A nanobody against a Bacillus ArsR/SmtB family transcription factor

The surface this nanobody covers on its target, an ArsR/SmtB family transcription factor from Bacillus, consists of two helical stretches and the loop between them, mixing hydrophobic, polar and charged side chains. All structures and outcomes here are predicted by computation, not measured at the bench.

The target sequence is: MDELKKEAALLRVLAHPVRLRLLHVLIQSRQCTVTELFHILEVPKSTISQHLTILKSLDVVCSRRKGAEKLYQVHNKTVNRIIQILL

The starting nanobody is: QVQLVESGGGSVQAGGSLRLSCAASGNTRILNVFGWFRQAPGKEREGVAALIRVTNYKYYADSVKGRFTVSLDNAKNTVYLQMNSLKPEDTALYYCAAASSWRYSELLSVEGYDYWGQGTQVTVSA

Structure prediction before any mutation:
């Protein structure tokens, strides 16, 4: 399999200002819910959820359930390093 | 490492104002959340205000909301607490705190912070 296709897909998923902001917050927080991200970023919950779904589908973030809410955190170590370099 | 030094404490009459400063030095680039705490005699240390560096998000204890403002000057690595409409119950030793990682639920919790200053006294007389 072409390794450059996987790396290009990671860069494409990062090429969105809301996703970059989400990831920047998530790598510094130990974990966050959508409600917490809404308070911190002042971005609508539906927009946050849409971007988190995209990031989760590519294994950039993972989630687990805590009561009625989901807790998100960055899963991909390469993305973590890229965000630290850029931001 | 990281050092935090508070200043700006003093005595003021009720209704007055004070601005506390917290100068951070050393490896300050790793500091991503800042907090202000206070401890009155015979009471536990309680969180007053917090600031998440990356978003400038600010969170306050209900007892100070609308009267206190936390802010950060990134160029000076200095966190401020502007305290207005001071009350005698605001009398306490005020501490600056910081950490590299945070949980939203622990923004006003002592357990959420790794670095602490020595504190600066604020006394509000009736």
């Amino acid at each position: 399999m072409d390794e450059l296709k996987k790396e290009a897909a990671l860069l494409r998923v990062l090429a969105h200002p809301v996703r970059l902001r989400l990831l920047h917050v998530l790598i510094q927080s130990r974990q966050c819910t959508v409600t917490e991200l809404f308070h911190i970023l002042e971005v609508p919950k539906s927009t946050i959820s849409q971007h988190l779904t995209i990031l989760k589908s590519l294994d950039v973030v993972c989630s687990r359930r805590k009561g009625a809410e989901k807790l998100y955190q960055v899963h991909n170590k390469t993305v973590n390093r890229i965000i630290q370099i850029l931001l | 490492q990281v050092q935090l030094v508070e200043s700006g404490g003093g005595s003021v009459q009720a209704g007055g104002s004070l601005r506390l400063s917290c100068a951070a030095s050393g490896n300050t680039r790793i500091l991503n959340v800042f907090g202000w705490f206070r401890q009155a005699p015979g009471k536990e240390r309680e969180g007053v205000a917090a600031l998440i560096r990356v978003t400038n998000y600010k969170y306050y204890a209900d007892s100070v909301k609308g009267r206190f403002t936390v802010s950060l000057d990134n160029a000076k690595n200095t966190v401020y607490l502007q305290m207005n409409s001071l009350k005698p119950e605001d009398t306490a030793l005020y501490y600056c705190a910081a950490a590299s990682s945070w949980r939203y639920s622990e923004l006003l919790s002592v357990e959420g912070y790794d670095y602490w200053g020595q504190g600066t006294q604020v006394t509000v007389s009736a």

Numbering is sequential along each chain, not by an antibody convention. The nanobody's Asn32 lies in CDR1, positions 52 to 57 in CDR2, and positions 100 to 111 in CDR3. Every mutation is in the nanobody, and each round is built on and compared with the best design so far.

Round one puts glycine in place of Glu111 and ranks about the same. Neither residue keeps contact with the target. The nanobody's Glu106 gains a salt bridge to target Arg30, without evident benefit, and the mutation is not kept.

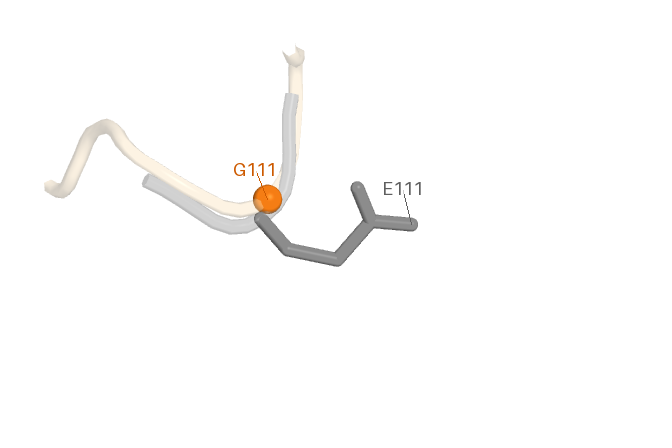
Glycine in place of Glu111, with no target residue near enough to draw; close-ups show old side chains gray, new ones orange and target residues blue. Here and below, any dashes link polar atoms that lie close in one sampled model; the text goes by what most predictions agree on, which may be fewer bonds.

Round two combines tryptophan in place of Tyr57 with arginine in place of Tyr104, and ranks far worse. Both tyrosines lie against target His39 and Ile40, and Tyr104 also reaches Glu36. The variant has no reliable pose, so its new contacts cannot be read.

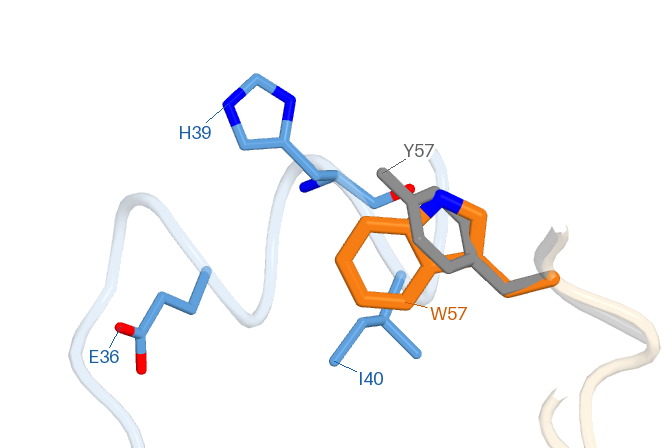
Tryptophan in place of Tyr57, laid onto the earlier pose, beside target Glu36, His39 and Ile40.

Alanine in place of both Thr55 and Tyr104, in round three, is predicted to be very harmful. Both original side chains touch target Ile40, and no convincing complex forms without them. Lost packing is a plausible cause, though the mutations cannot be judged separately.

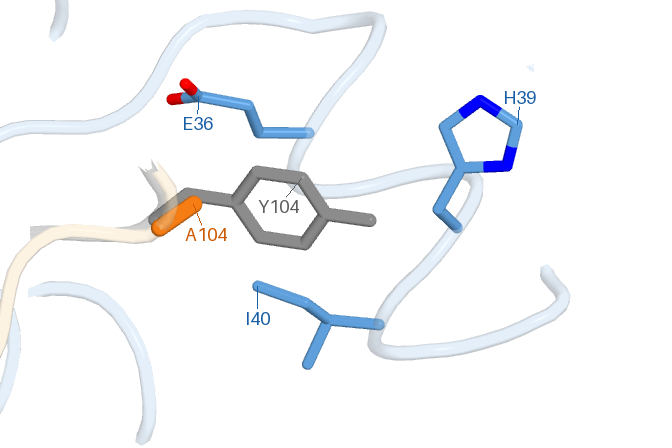
Alanine in place of Tyr104, near target Glu36, His39 and Ile40.

With tyrosine in place of Trp102, round four is expected to be a much weaker binder. The tryptophan nestles among target Val25, Gln28, Ser29, Cys32 and Ile40, while its backbone hydrogen-bonds to those of Gln28 and Arg30. The variant's placement is uncertain; a single ring probably cannot fill the space of the larger indole.

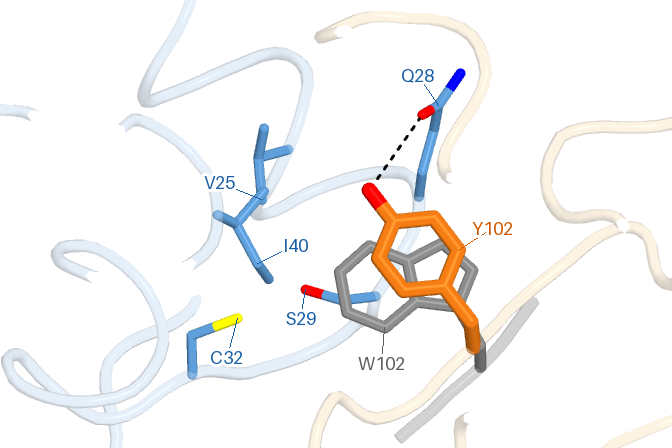
Tyrosine in place of Trp102, among target Val25, Gln28, Ser29, Cys32 and Ile40.

Round five has aspartate in place of Asn32 and glutamine in place of Arg103, and ranks far lower. Asn32 hydrogen-bonds to target Gln28, while Arg103 rests against the like-charged target Arg30. Removing that repulsion looks sensible, but the pair gives no dependable pose, and the contacts do not say why.

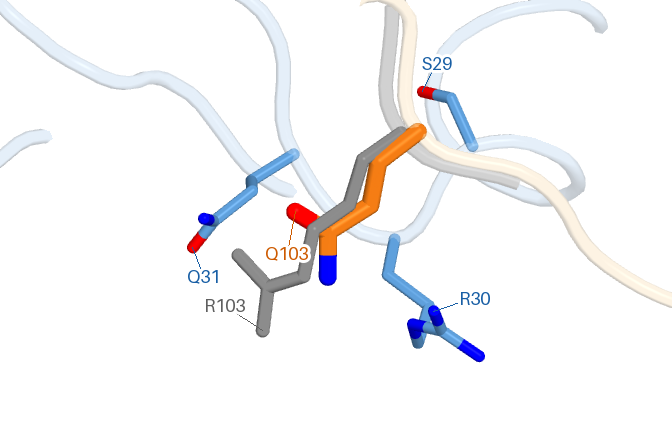
Glutamine in place of Arg103, beside target Ser29, Arg30 and Gln31.

Glycine in place of Glu106, in round six, is expected to reduce affinity sharply. The glutamate only grazes target Arg30, so direct contact hardly explains the loss of a credible pose. Perhaps its charge offsets the nearby arginines, or glycine loosens CDR3.

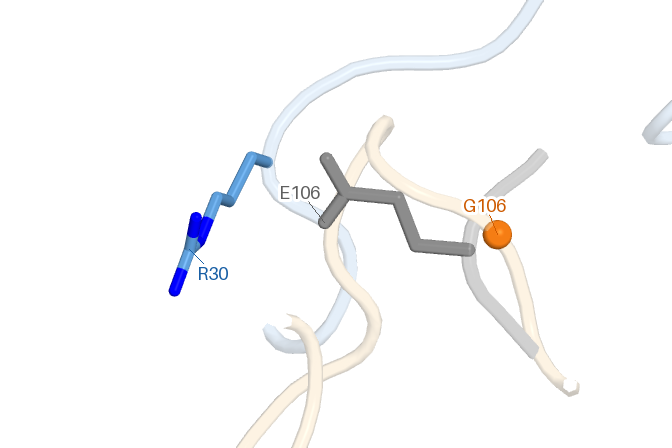
Glycine in place of Glu106, laid onto the earlier pose, near target Arg30.

Round seven, with tyrosine in place of Asn32 and glutamate in place of Ser100, ranks worse. The tyrosine still leans on target Gln28 but lacks the asparagine's hydrogen bond, and position 100 only brushes Gln28 either way. The lost bond or the added charge could be responsible.

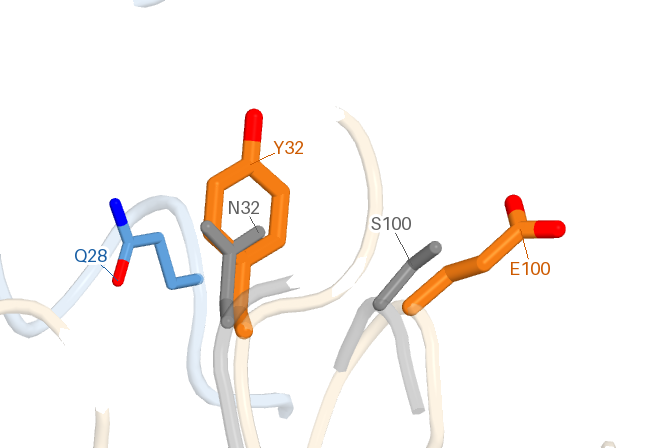
Tyrosine in place of Asn32 and glutamate in place of Ser100, around target Gln28.

Round eight puts arginine in place of Tyr104 on its own and is predicted to be very harmful. Arginine might in principle pair with target Glu36, but no reliable complex emerges. The ring's packing across Glu36, His39 and Ile40 seems to matter more, and this mutation alone could account for round two.

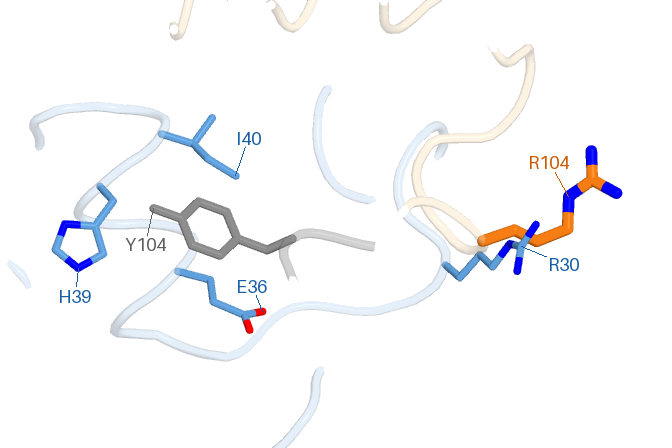
Arginine in place of Tyr104, laid onto the earlier pose, with target Arg30, Glu36, His39 and Ile40.

Aspartate in place of Ser100 and serine in place of Tyr104 rank far worse in round nine, and the pose becomes doubtful. Ser100 scarcely meets target Gln28, so I suspect position 104, where serine offers a hydroxyl but no ring to cover the helix.

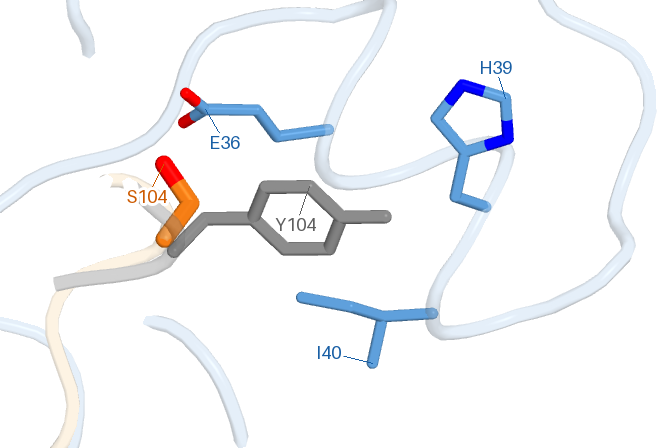
Serine in place of Tyr104, laid onto the earlier pose, facing target Glu36, His39 and Ile40.

Round ten pairs leucine in place of Tyr57 with arginine in place of Ser101, and is expected to be a far weaker binder. It gives up a ring against target His39 and Ile40 and a hydroxyl bonded to Arg30. With no trustworthy pose, either change could be to blame.

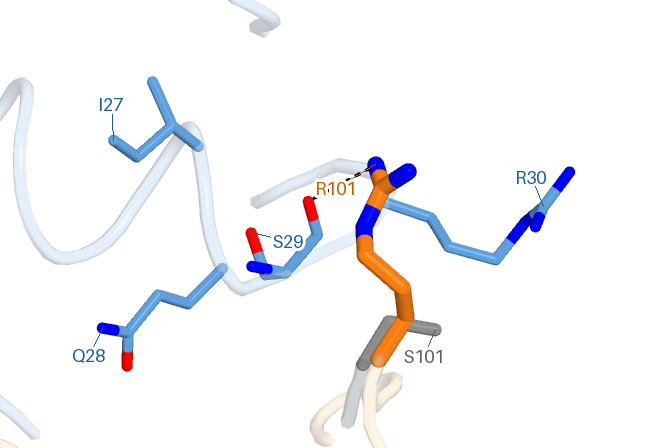
Arginine in place of Ser101, beside target Ile27, Gln28, Ser29 and Arg30.

In round eleven, alanine in place of Arg103 and aspartate in place of Glu106 are predicted to be harmless but no help. The alanine just grazes target Arg30 and Gln31, the aspartate makes a salt bridge to Arg30, and the nanobody's Ser101 gains a backbone hydrogen bond there. Arg103 thus looks dispensable, but the starting design remains the best so far.

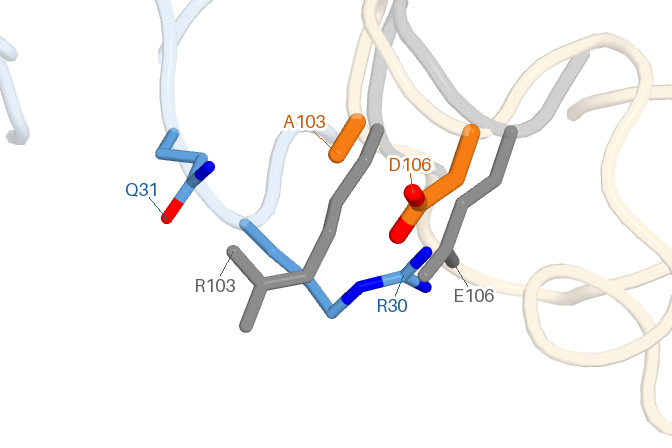
Alanine in place of Arg103 and aspartate in place of Glu106, near target Arg30 and Gln31.

Lysine in place of Ser101, in round twelve, is expected to enhance affinity. The serine's hydrogen bond to target Arg30 gives way to one with the backbone of Ile27, and the lysine lies along Gln28 and Arg30. Its length probably lets it pack while its amino group reaches a carbonyl at the helix end. This becomes the best design so far.

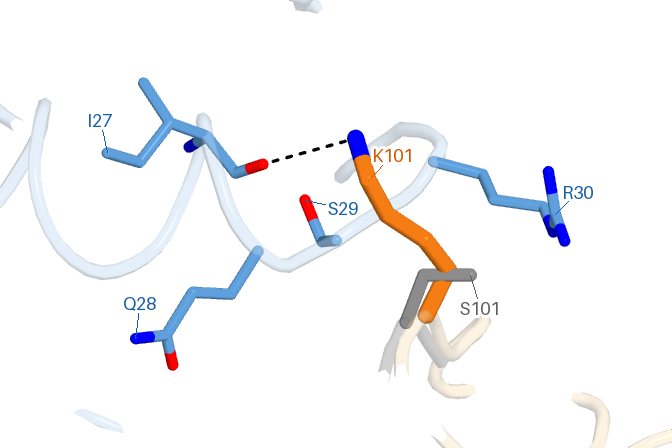
Lysine in place of Ser101, with target Ile27, Gln28, Ser29 and Arg30.

Round thirteen tries methionine in place of Tyr57 with tyrosine in place of Trp102, and ranks far lower, with no settled pose. Both original rings touch target Ile40. Since the mutation at 102 was damaging alone, we learn little about methionine.

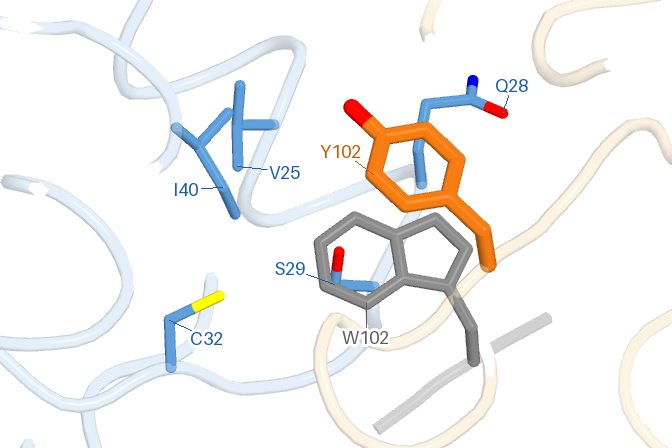
Tyrosine in place of Trp102, surrounded by target Val25, Gln28, Ser29, Cys32 and Ile40.

Aspartate in place of Val54 and tryptophan in place of Tyr104 are predicted to be very harmful in round fourteen. Val54 sits against target His24 and Gln28, where burying a charge could be costly, and tryptophan may be too bulky for the tyrosine's site. The variant cannot be placed reliably, so both explanations remain guesses.

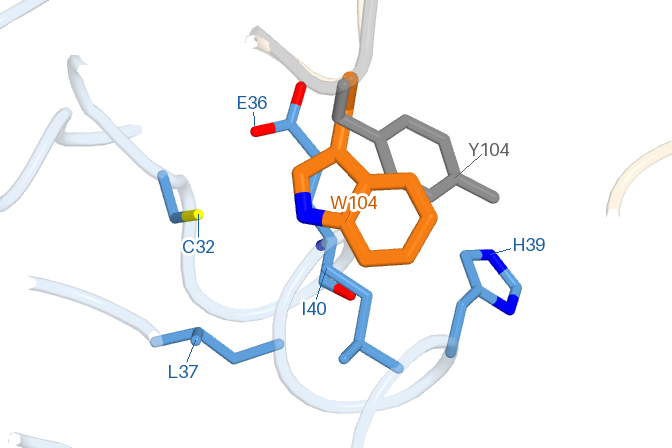
Tryptophan in place of Tyr104, laid onto the earlier pose, with target Cys32, Glu36, Leu37, His39 and Ile40.

Round fifteen, with leucine in place of Ile52 and threonine in place of Arg103, ranks higher, and both are carried forward. Leucine keeps the contact with target Ile40, while the neutral threonine hardly reaches Arg30. Relief of repulsion may contribute, but removing Arg103 brought no gain in rounds five and eleven, so the leucine may matter too.

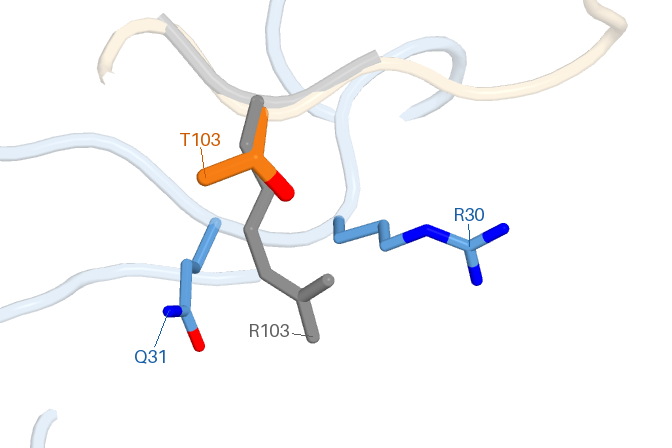
Threonine in place of Arg103, near target Arg30 and Gln31.

Round sixteen puts tyrosine in place of Trp102 in this new background and ranks far worse. The tyrosine keeps the backbone pairing with target Gln28 and Arg30 and hydrogen-bonds to the backbone of Val25, but loses the packing against Val25, Cys32 and Ile40 and a further bond to Gln28. The nanobody's Lys101 also trades its bond to Ile27 for a backbone bond to Arg30. New hydrogen bonds apparently cannot replace the indole's fit.

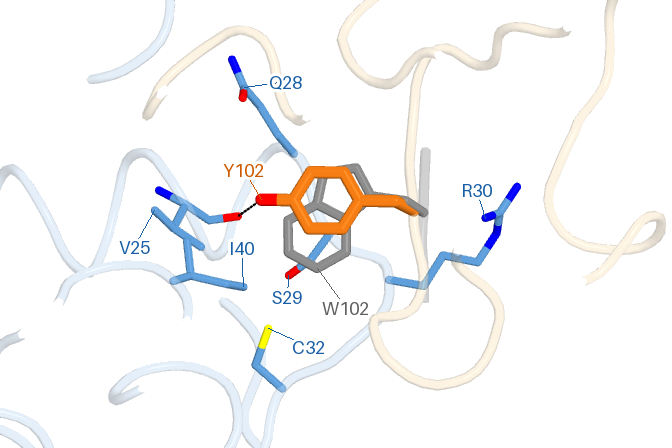
Tyrosine in place of Trp102, with target Val25, Gln28, Ser29, Arg30, Cys32 and Ile40.

With asparagine in place of Thr55 and glycine in place of Glu111, round seventeen is expected to be a stronger binder, and both are kept. Where threonine only touched target Ile40, asparagine hydrogen-bonds to its backbone, and the nanobody's Val54 now also reaches target Val25. Position 111 still has no lasting contact and its glycine was neutral alone, so the asparagine is the likelier cause.

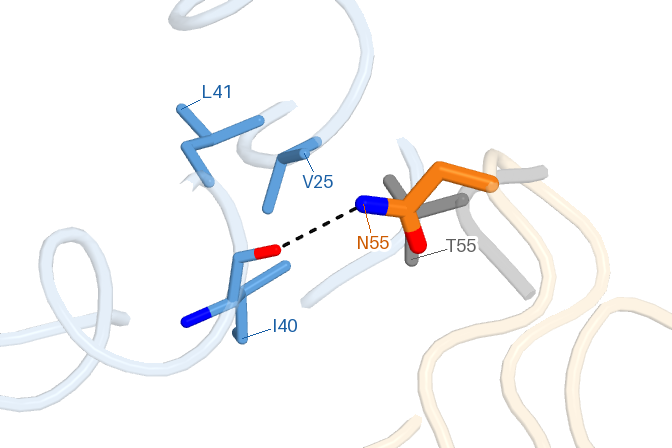
Asparagine in place of Thr55, beside target Val25, Ile40 and Leu41.

Lysine in place of Asn32, in round eighteen, ranks about the same and is not kept. In this background the asparagine simply rests against target Gln28, and lysine does likewise.

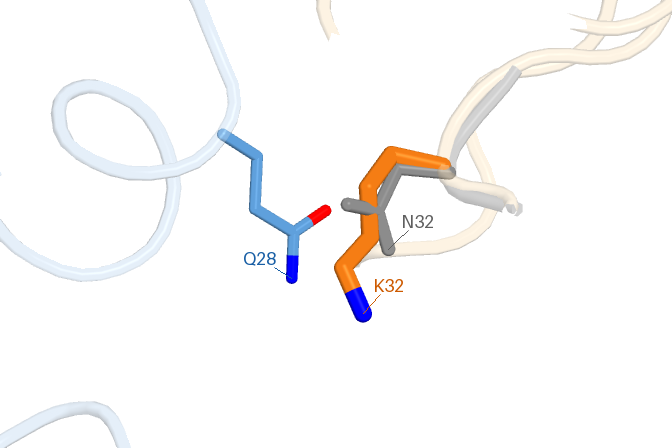
Lysine in place of Asn32, next to target Gln28.

The best design overall comes from round seventeen and carries Leu52, Asn55, Lys101, Thr103 and Gly111. It ranks far better than the start, with a confidently predicted interface.

Its sequence is: QVQLVESGGGSVQAGGSLRLSCAASGNTRILNVFGWFRQAPGKEREGVAALLRVNNYKYYADSVKGRFTVSLDNAKNTVYLQMNSLKPEDTALYYCAAASKWTYSELLSVGGYDYWGQGTQVTVSA

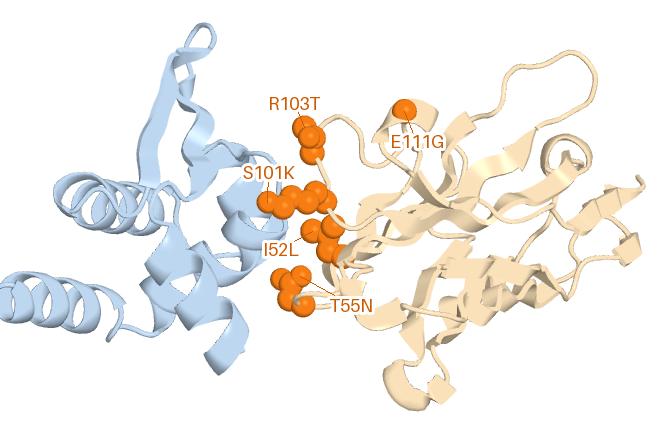
The final complex, with the target pale blue, the nanobody pale orange and the mutated side chains as orange spheres.

Against this target, the predictions favor two aromatic anchors in CDR3: Trp102, filling the hollow between target Val25, Cys32 and Ile40 while its backbone pairs with the Gln28 to Arg30 stretch, and Tyr104, lying across Glu36, His39 and Ile40. In CDR2, the favored design packs Leu52 and Tyr57 against target Ile40 and Val54 against His24, Val25 and Gln28, although none of these was changed alone. Polar side chains appear most useful where they reach the target's backbone, as Lys101 does at Ile27 and Asn55 at Ile40. A small neutral residue suffices at 103, position 32 accepts asparagine or lysine, and 111 seems indifferent. The predictions argue against replacing either anchor, even with another aromatic, against glycine at 106, and against counting on a salt bridge to target Arg30 to improve the design.